# Minibinder variants against a CBS domain-containing protein from Alphaproteobacteria

Target sequence: MHICQILGSKSPEIFSVTPDQTMVEVLRLFRDKNIGFVVVGRSPGECLGTLSERDCCYAVAEYGTEAPLMRVGEIMNRTVATCSTEDFLPFVMSIMTERRTRHVLVMDGNDAVGVVSIGDVVKHRLEEALQAERDMHDYICGANYR

Starting binder sequence: HRNEIEEAEERELKFLIELFIRLLKLWYFLKDNDFYNDDYDEELMEEIEKLMKRVKKAAKAVEERRRKRRQ

Folding the sequences together gives this model.
């Protein structure tokens, strides 16, 4: 399964913020769009870093009551986990494990074109397992009776 | 033919064990990447566990059929 197939199943559009916006503004965007991950950049397709709900939680733990007013550029993750549209799902899962990240940014060349979350991956893998269970009867019966 | 049935049961049992292991690996993948008891992760883990239980029950049923046939 190519990553582009997961994106084509109505993956959320990439939401981005600028490094000058505040953490509280990003948290409002998370709430309003029901997302947990944004790209940080100044123009479409640009990625200076990423910011997740977990990064925001870490900022609160580190800075306390100052965190909501801190700038995205101060708290964002500059080490961005990426994959290409042509990558297979097992490779993306390995990136999530190795980088300890719940989101991977999907690139087409130098442009960010989508985001894959750990939930997307797990849901897809579970659907594959459910299909395999349904197909089991045909494999066994086909070998003996067909 | 008795030998064909036993071979089918062996393949079924092997398939079910392998499927269980795949699900267990998926469960641990999600668990290892859990973010502060995310409710969505909890729902996915429950779905995985439900399928694991169903697969385990099916495997036990195959083992019981094989045991009775050999007696």
């Amino acid at each position: 399964m190519h990553i582009c197939q997961i994106l084509g199943s109505k993956s959320p559009e990439i939401f981005s913020v600028t490094p000058d916006q505040t953490m509280v503004e990003v948290l409002r965007l998370f709430r309003d769009k029901n997302i947990g991950f944004v790209v940080v950049g100044r123009s479409p397709g640009e990625c200076l870093g990423t910011l997740s709900e977990r990064d925001c939680c870490y900022a609160v733990a580190e800075y306390g009551t100052e965190a909501p007013l801190m700038r995205v550029g101060e708290i964002m993750n500059r080490t961005v986990a990426t994959c290409s549209t042509e990558d297979f799902l097992p490779f993306v899962m390995s990136i999530m494990t190795e980088r300890r990240t719940r989101h991977v940014l999907v690139m087409d060349g130098n442009d960010a074109v989508g985001v894959v979350s750990i939930g997307d991956v797990v849901k897809h893998r579970l659907e594959e397992a459910l299909q395999a269970e349904r197909d089991m009867h045909d494999y066994i019966c086909g070998a003996n009776y067909r | 033919h008795r030998n064909e049935i036993e071979e089918a049961e062996e393949r079924e049992l092997k398939f079910l064990i392998e499927l269980f292991i795949r699900l267990l690996k998926l469960w641990y993948f999600l668990k290892d990447n859990d973010f502060y008891n995310d409710d969505y992760d909890e729902e996915l883990m429950e779905e995985i566990e439900k399928l694991m239980k169903r697969v385990k029950k099916a495997a036990k049923a195959v083992e019981e059929r094989r045991r009775k046939r050999r007696q």

All structures and binding outcomes described here came from computation, and none was measured experimentally.

## Helix 1 and its hydrophobic contacts

Trial 1 applied Phe15→Tyr + Glu47→Asn to the starting binder, the initial working design. Phe15, in helix 1, lay against target Ala132 and Met136, and Glu47, in helix 2, against target Leu126. The variant was predicted to bind far worse and was dropped. No reliable complex emerged. A hydroxyl may suit that nonpolar patch poorly, but the shorter side chain at 47 could also have been responsible.

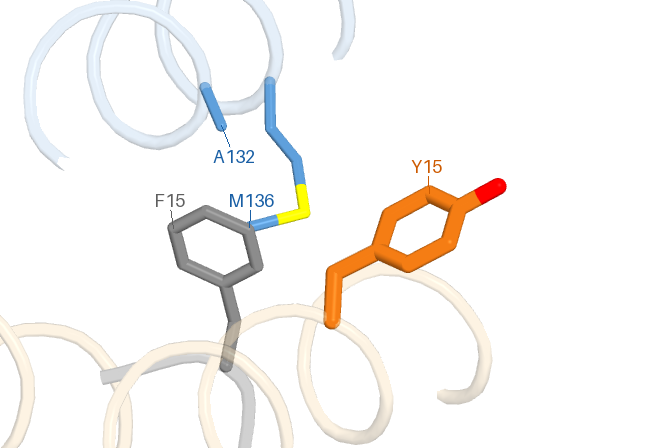
Phe15→Tyr beside target Ala132 and Met136, with the old side chain gray, the new one orange and target residues blue. These views use one predicted model apiece and draw its polar contacts as dashes; only those that persist from model to model count as bonds in the text.

Trial 2 combined Ile5→Met + Phe29→Trp + Leu51→Lys. Ile5 had no stable contact, Phe29 sat among target Met93, Met96, Ile118 and Val122, and Leu51 met target Ala129 and Leu130. The set was predicted to be tolerated, without benefit, and was not kept. Trp29 traded Val122 for Val121 and hydrogen-bonded to target Thr97 and the Met93 backbone. Lys51 only grazed the target, and binder Leu19, Leu23 and Leu30 lost some packing, so gains and losses may have cancelled.

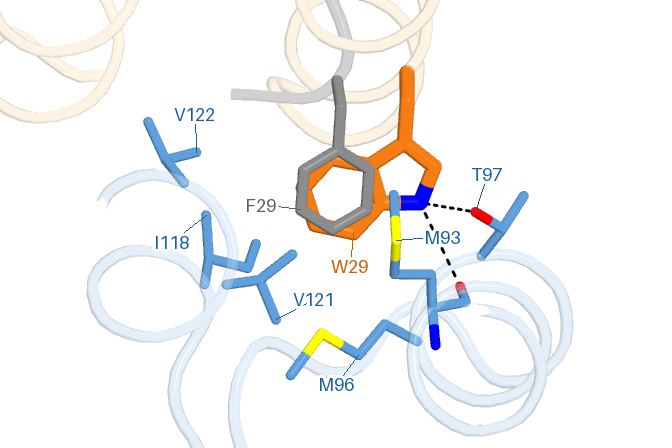
Phe29→Trp among target Met93, Met96, Thr97, Ile118, Val121 and Val122.

In trial 3, Phe15→Val + Phe29→Leu replaced the rings resting on the target's Ala132/Met136 patch and its hydrophobic cluster around Met96 and Ile118. The predicted effect was strongly negative, and the working design stood. The variant could not be placed with confidence. Smaller side chains plausibly left one or both sites underfilled.

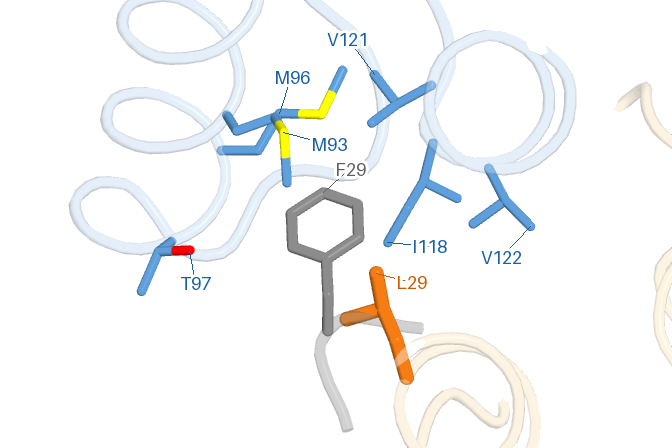
Phe29→Leu with target Met93, Met96, Ile118 and neighboring residues.

Trial 4 tested Glu12→Tyr + Leu19→Met in helix 1, where Glu12 touched target Ile140 and Leu19 touched target Ala129 and Glu133. This pair was predicted to bind worse and was set aside. Tyr12 additionally reached target Met136 and Met19 reached Ala132, while binder Leu23 lost its contact with Ala129. The longer side chains may have disturbed the seating of the helix, although the contacts gave no clear explanation.

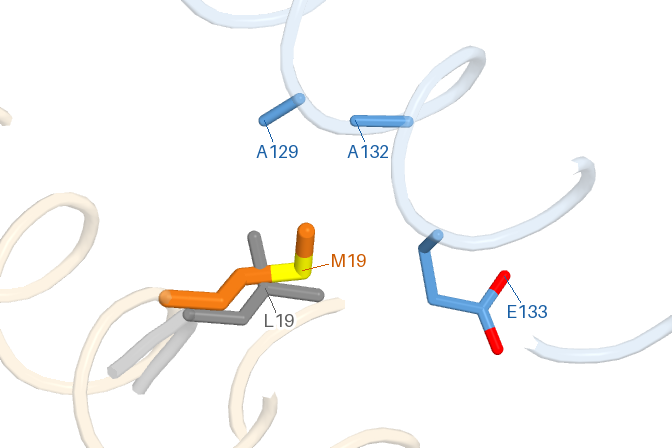
Leu19→Met beside target Ala129, Ala132 and Glu133.

## The loop and its flanking helices

Trial 5 introduced Arg22→Val + Asp32→Glu + Phe35→Trp. Arg22 brushed target Glu128, Ala129 and Ala132, Asp32 had no lasting partner, and Phe35, in the loop, leaned on target Arg54. The combination was predicted to be severely damaging and was discarded. No dependable binding mode was found. A bulkier ring might have crowded the loop, or valine, a poor helix former, might have unsettled helix 1.

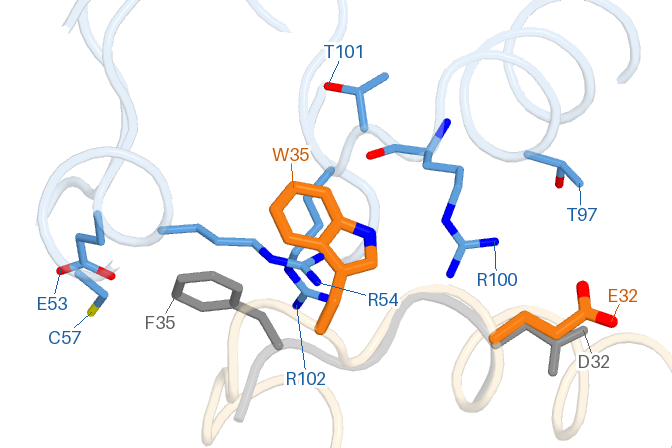
Phe35→Trp and Asp32→Glu overlaid on the working design's pose, near target Arg54, Arg100 and Arg102.

Leu16→Tyr + Leu23→Trp + Phe35→Tyr made up trial 6. Leu16 did not regularly touch the target, Leu23 abutted target Ala129, and Phe35 rested on target Arg54. Predicted binding was much worse, so none was retained. The complex was too uncertain to interpret. A helix lying close over an alanine may leave little room for tryptophan, though that change was not isolated.

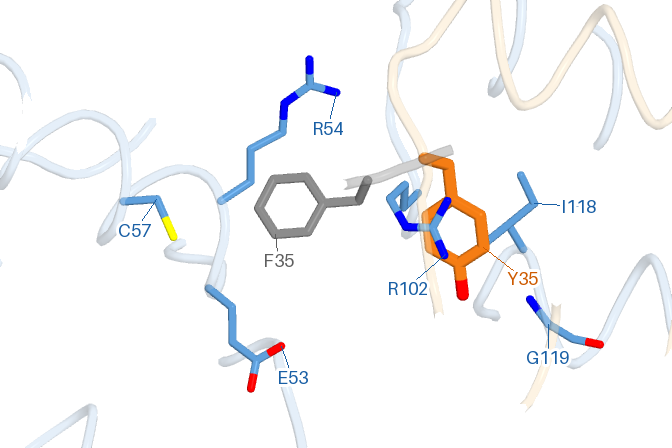
Phe35→Tyr overlaid on the working design's pose, near target Glu53, Arg54, Cys57 and Arg102.

Trial 7 made Glu4→Lys + Phe29→Ile + Arg54→His. Glu4 had no steady partner, Phe29 occupied the target's hydrophobic cluster, and binder Arg54, in helix 2, formed a salt bridge with target Glu133. The predicted effect was sharply negative, and the variant was rejected. It yielded no trustworthy pose. Isoleucine probably covered less of the cluster, and histidine, short and mostly neutral, would be a weak substitute in the salt bridge.

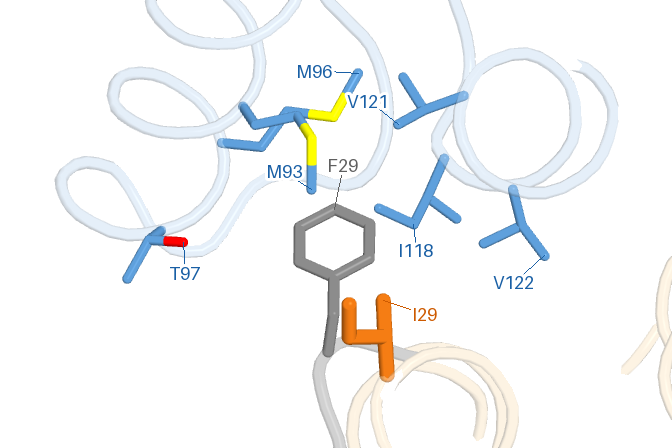
Phe29→Ile with target Met93, Met96, Ile118 and neighboring residues.

Trial 8 comprised Arg22→Lys + Asn33→Leu + Asp38→Ser. Arg22 skimmed the target near Glu128, and Asp38, in the loop, skimmed target Arg102. Asn33, at the end of helix 1, touched target Ile118 and made a backbone hydrogen bond with Arg102. The variant was predicted to bind far worse and was not adopted. Its placement was unresolved, leaving the cause open, although removing an acid near an arginine could have cost electrostatic attraction.

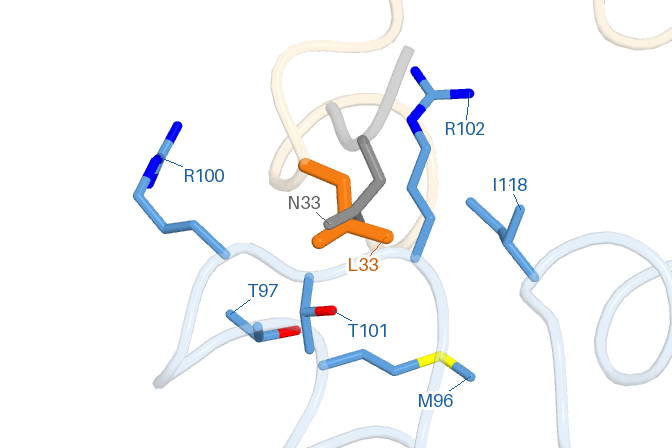
Asn33→Leu near target Met96, Arg100, Arg102 and Ile118.

In trial 9, the changes were Leu23→Arg + Leu30→Arg + Phe35→Tyr. Leu23 covered target Ala129, Leu30 covered target Ile118 and Val122, and Phe35 adjoined target Arg54. They were predicted to be highly damaging together and were abandoned. No convincing complex formed in the model, plausibly because charged groups had been placed against nonpolar surface, where shedding water is costly.

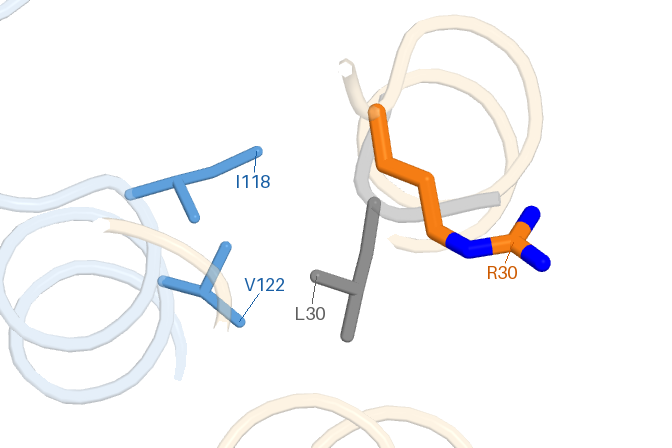
Leu30→Arg overlaid on the working design's pose, beside target Ile118 and Val122.

Trial 10 brought together Asn33→Leu + Phe35→Asp + Arg65→Lys. Asn33 contacted target Ile118 and Arg102, Phe35 contacted target Arg54, and Arg65 had no consistent contact. The variant was predicted to bind better and became the working design. Leu33 kept the backbone hydrogen bond and the Ile118 contact while extending to target Met96 and Arg100. Asp35 formed a salt bridge with target Arg54 and lay against Arg102. Nearby, binder Asp32 gained a salt bridge and a backbone hydrogen bond with Arg100, and Phe29 reached target Val121.

Leucine seemed to extend the hydrophobic contact while aspartate complemented the arginines, but neither could be credited alone. Because Asn33→Leu also appeared in trial 8, its value evidently depended on the accompanying changes.

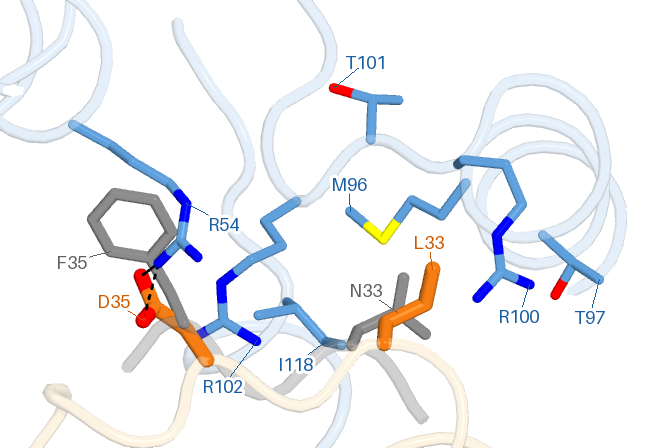
Asn33→Leu and Phe35→Asp with target Arg54, Met96, Arg100, Arg102 and Ile118.

## Polar positions around the interface

Trial 11 added Glu12→Gln + Asp34→Ser. In the working design, Glu12 lay on target Met136 and Ile140, and Asp34, in the loop, was in marginal contact with target Arg102. The predicted effect was positive, and both changes were carried forward. Gln12 kept the same partners, and Ser34 just brushed target Arg54 and Arg102. Binder Asp35 gained a salt bridge with Arg102 and binder Arg54 packed against target Glu133, while Phe15 lost contact with Glu133 and Tyr40 with target Gly119. A neutral amide may have suited the nonpolar patch better, or serine may have let the loop settle.

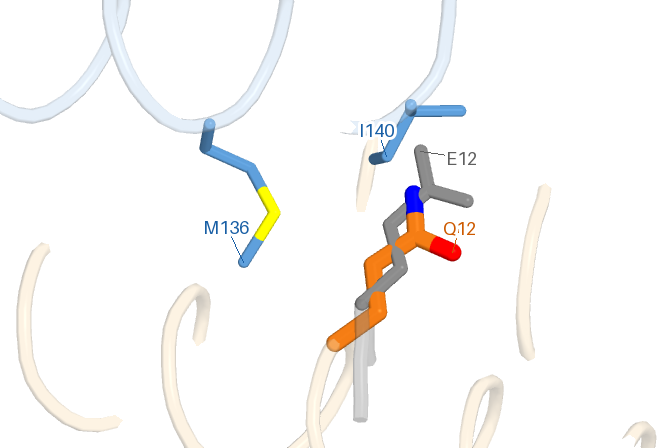
Glu12→Gln beside target Met136 and Ile140.

Trial 12 examined Arg22→His + Asp32→Glu + Asp41→Ser. Arg22 now hydrogen-bonded to the backbone of target Glu128, Asp32 engaged target Arg100, and Asp41, in helix 2, formed a salt bridge with target Arg102. The set was predicted to bind far worse and was dropped. Glu32 preserved the interactions with Arg100, whereas His22 and Ser41 made no stable contacts. The lost hydrogen bond and salt bridge were therefore the likelier causes.

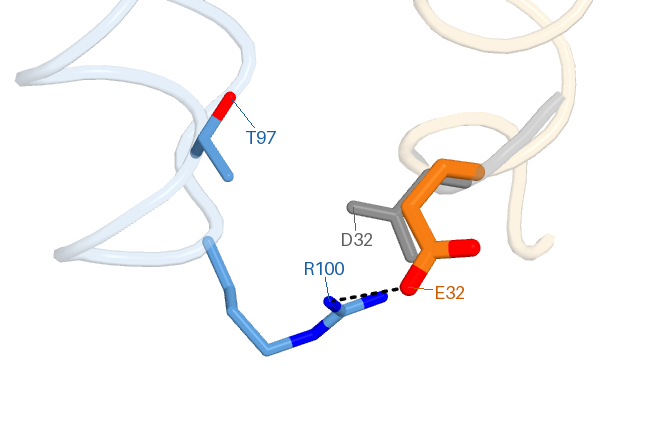
Asp32→Glu near target Thr97 and Arg100.

Trial 13 paired Ile21→Glu + Glu47→Gln. Ile21 had no regular target contact, and Glu47 by now only grazed target Leu126. The predicted effect was neutral, leaving the working design in place. Glu21 remained free of the target, while Gln47 settled against Leu126, a contact apparently too peripheral to matter much.

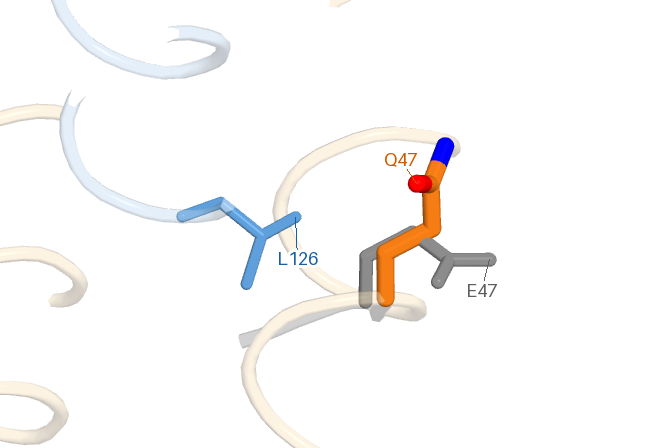
Glu47→Gln beside target Leu126.

## Helix 2 and the adjoining face of helix 1

Trial 14 involved Glu6→Asp + Leu44→Phe + Ala58→Asp. Leu44, in helix 2, touched target Val122, and the other positions had no steady contacts. The changes were predicted to be tolerated but no better, and were not kept. Phe44 spread onto target Gly119 and Lys123. Asp58 packed against and hydrogen-bonded to target His137, but came close to the like-charged Glu133. Amid smaller packing shifts, binder Asp35 lost its salt bridge with target Arg102. That loss and the repulsion may have offset the added contacts.

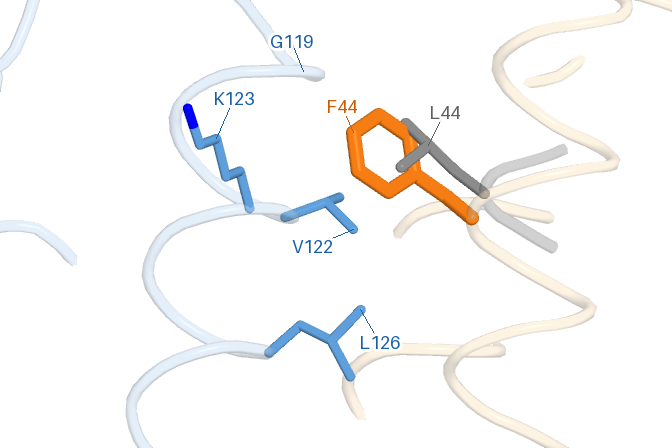
Leu44→Phe with target Gly119, Val122, Lys123 and Leu126.

In trial 15, Gln12→Glu + Leu23→Lys altered the residues facing target Met136/Ile140 and Ala129, respectively. The pair was predicted to be very damaging and was rejected. No credible pose was obtained. Since earlier designs had docked with Glu12, lysine was the stronger suspect. Together with the tryptophan and arginine variants, this suggested that position 23 had little room for long or bulky side chains.

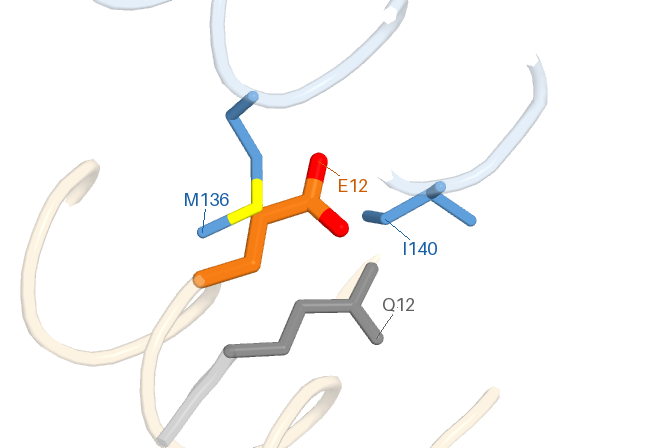
Gln12→Glu overlaid on the working design's pose, beside target Met136 and Ile140.

Trial 16 consisted of Leu19→Ile + Phe29→Tyr + Asp35→Ser. Leu19 met target Ala129 and Glu133, Phe29 filled the hydrophobic cluster, and Asp35 paired with target Arg54 and Arg102. The variant was predicted to bind much worse and was discarded. Its binding mode could not be established. Serine removed the charge facing the arginines, and the tyrosine hydroxyl may have been buried without a partner. Size alone was an unlikely problem at 29, where tryptophan had fitted.

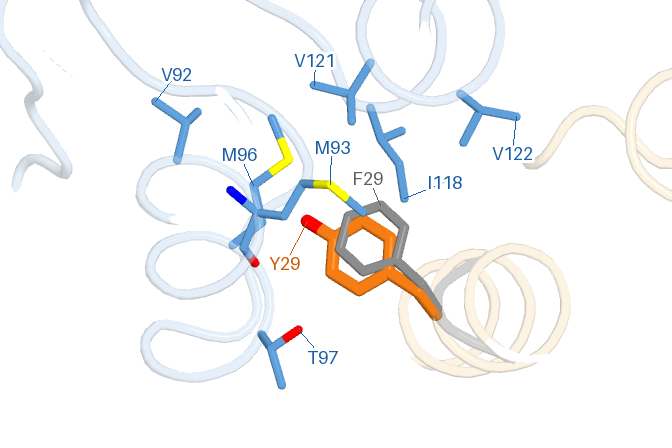
Phe29→Tyr with target Val92, Met93, Met96, Ile118 and neighboring residues.

Trial 17 used Glu18→Arg + Leu44→Phe + Ala58→Asp. Of the original residues, only Leu44 steadily touched the target, at Val122. Predicted binding was essentially unchanged, and the working design was retained. Arg18 found no partner, and Phe44 added target Lys123. As in trial 14, Asp58 bonded to target His137 near Glu133 and binder Asp35 lost its salt bridge with Arg102, suggesting the same trade-off.

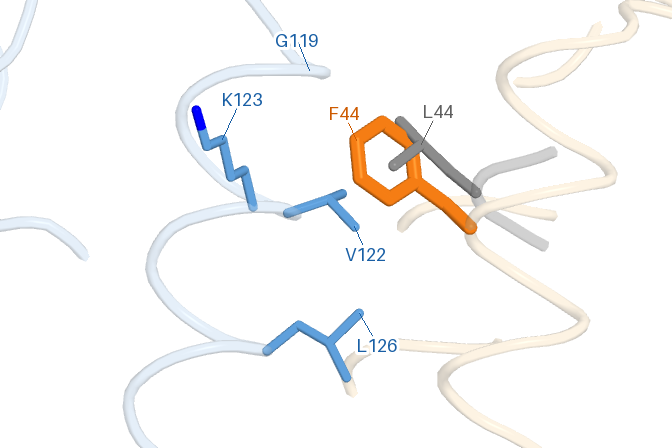
Leu44→Phe near target Gly119, Val122, Lys123 and Leu126.

Trial 18 joined Leu44→Phe + Glu47→Gln, at positions that rested on target Val122 and lightly touched target Leu126. The pair was predicted to be tolerated, with no advantage, and was not adopted. Phe44 contacted target Gly119, Val122 and Lys123, and Gln47 packed against Leu126. Even without Asp58, extra packing along this edge appeared to add little.

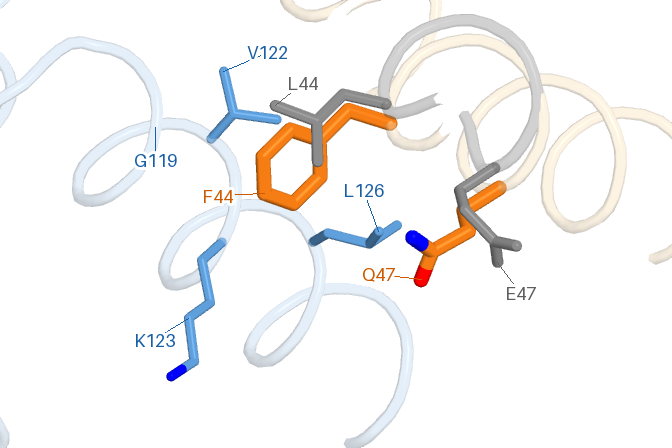
Leu44→Phe and Glu47→Gln with target Gly119, Val122, Lys123 and Leu126.

## The interface as a whole

The best design was that of trial 11, carrying Glu12→Gln + Asn33→Leu + Asp34→Ser + Phe35→Asp + Arg65→Lys. It was predicted to bind better than the starting binder, with a confidently modelled interface.

Final binder sequence: HRNEIEEAEERQLKFLIELFIRLLKLWYFLKDLSDYNDDYDEELMEEIEKLMKRVKKAAKAVEEKRRKRRQ

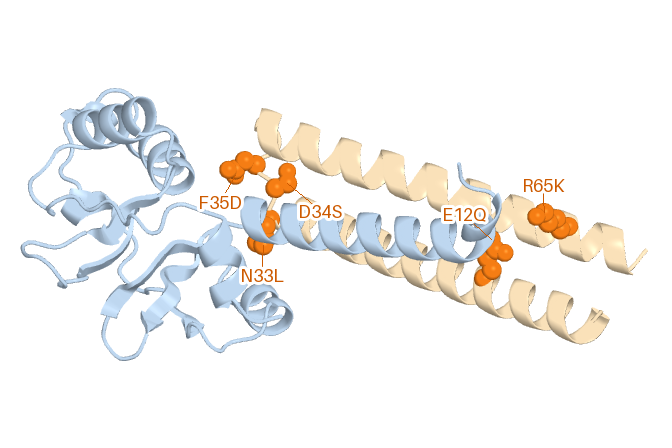
The final complex, with the target pale blue, the binder pale orange and side chains that differ from the start shown as orange spheres.

Since changes were always made in groups, preferences at single positions remained inferences. The predictions favored a hydrophobic face on helix 1: Phe15 on target Ala132 and Met136, leucines at 19, 23, 26 and 30 along the target's helical surface, and Phe29 with Leu33 at the cluster around target Met96 and Ile118. Tryptophan was also accommodated at 29. On helix 2, binder Leu44, Ile48 and Leu51 covered target Val122, Leu126, Ala129 and Leu130.

Around this core, the predictions favored complementary charge. Binder aspartates at 32, 35, 38 and 41 met the basic patch formed by target Arg54, Arg100 and Arg102. Binder Arg54 paired with target Glu133, Arg22 reached the backbone of target Glu128, and neutral Gln12 lay on target Met136 and Ile140.

The predictions disfavored variants that shrank or hydroxylated the rings at 15 and 29, put bulk or charge at 23 or charge at 30, replaced Arg22 or the binder's Arg54, or removed the acids at 35, 38 or 41. Extra packing at 44 and 47 brought no predicted gain. The favored binder kept a close-fitting nonpolar core, with acidic side chains in and around the loop facing the target's arginines.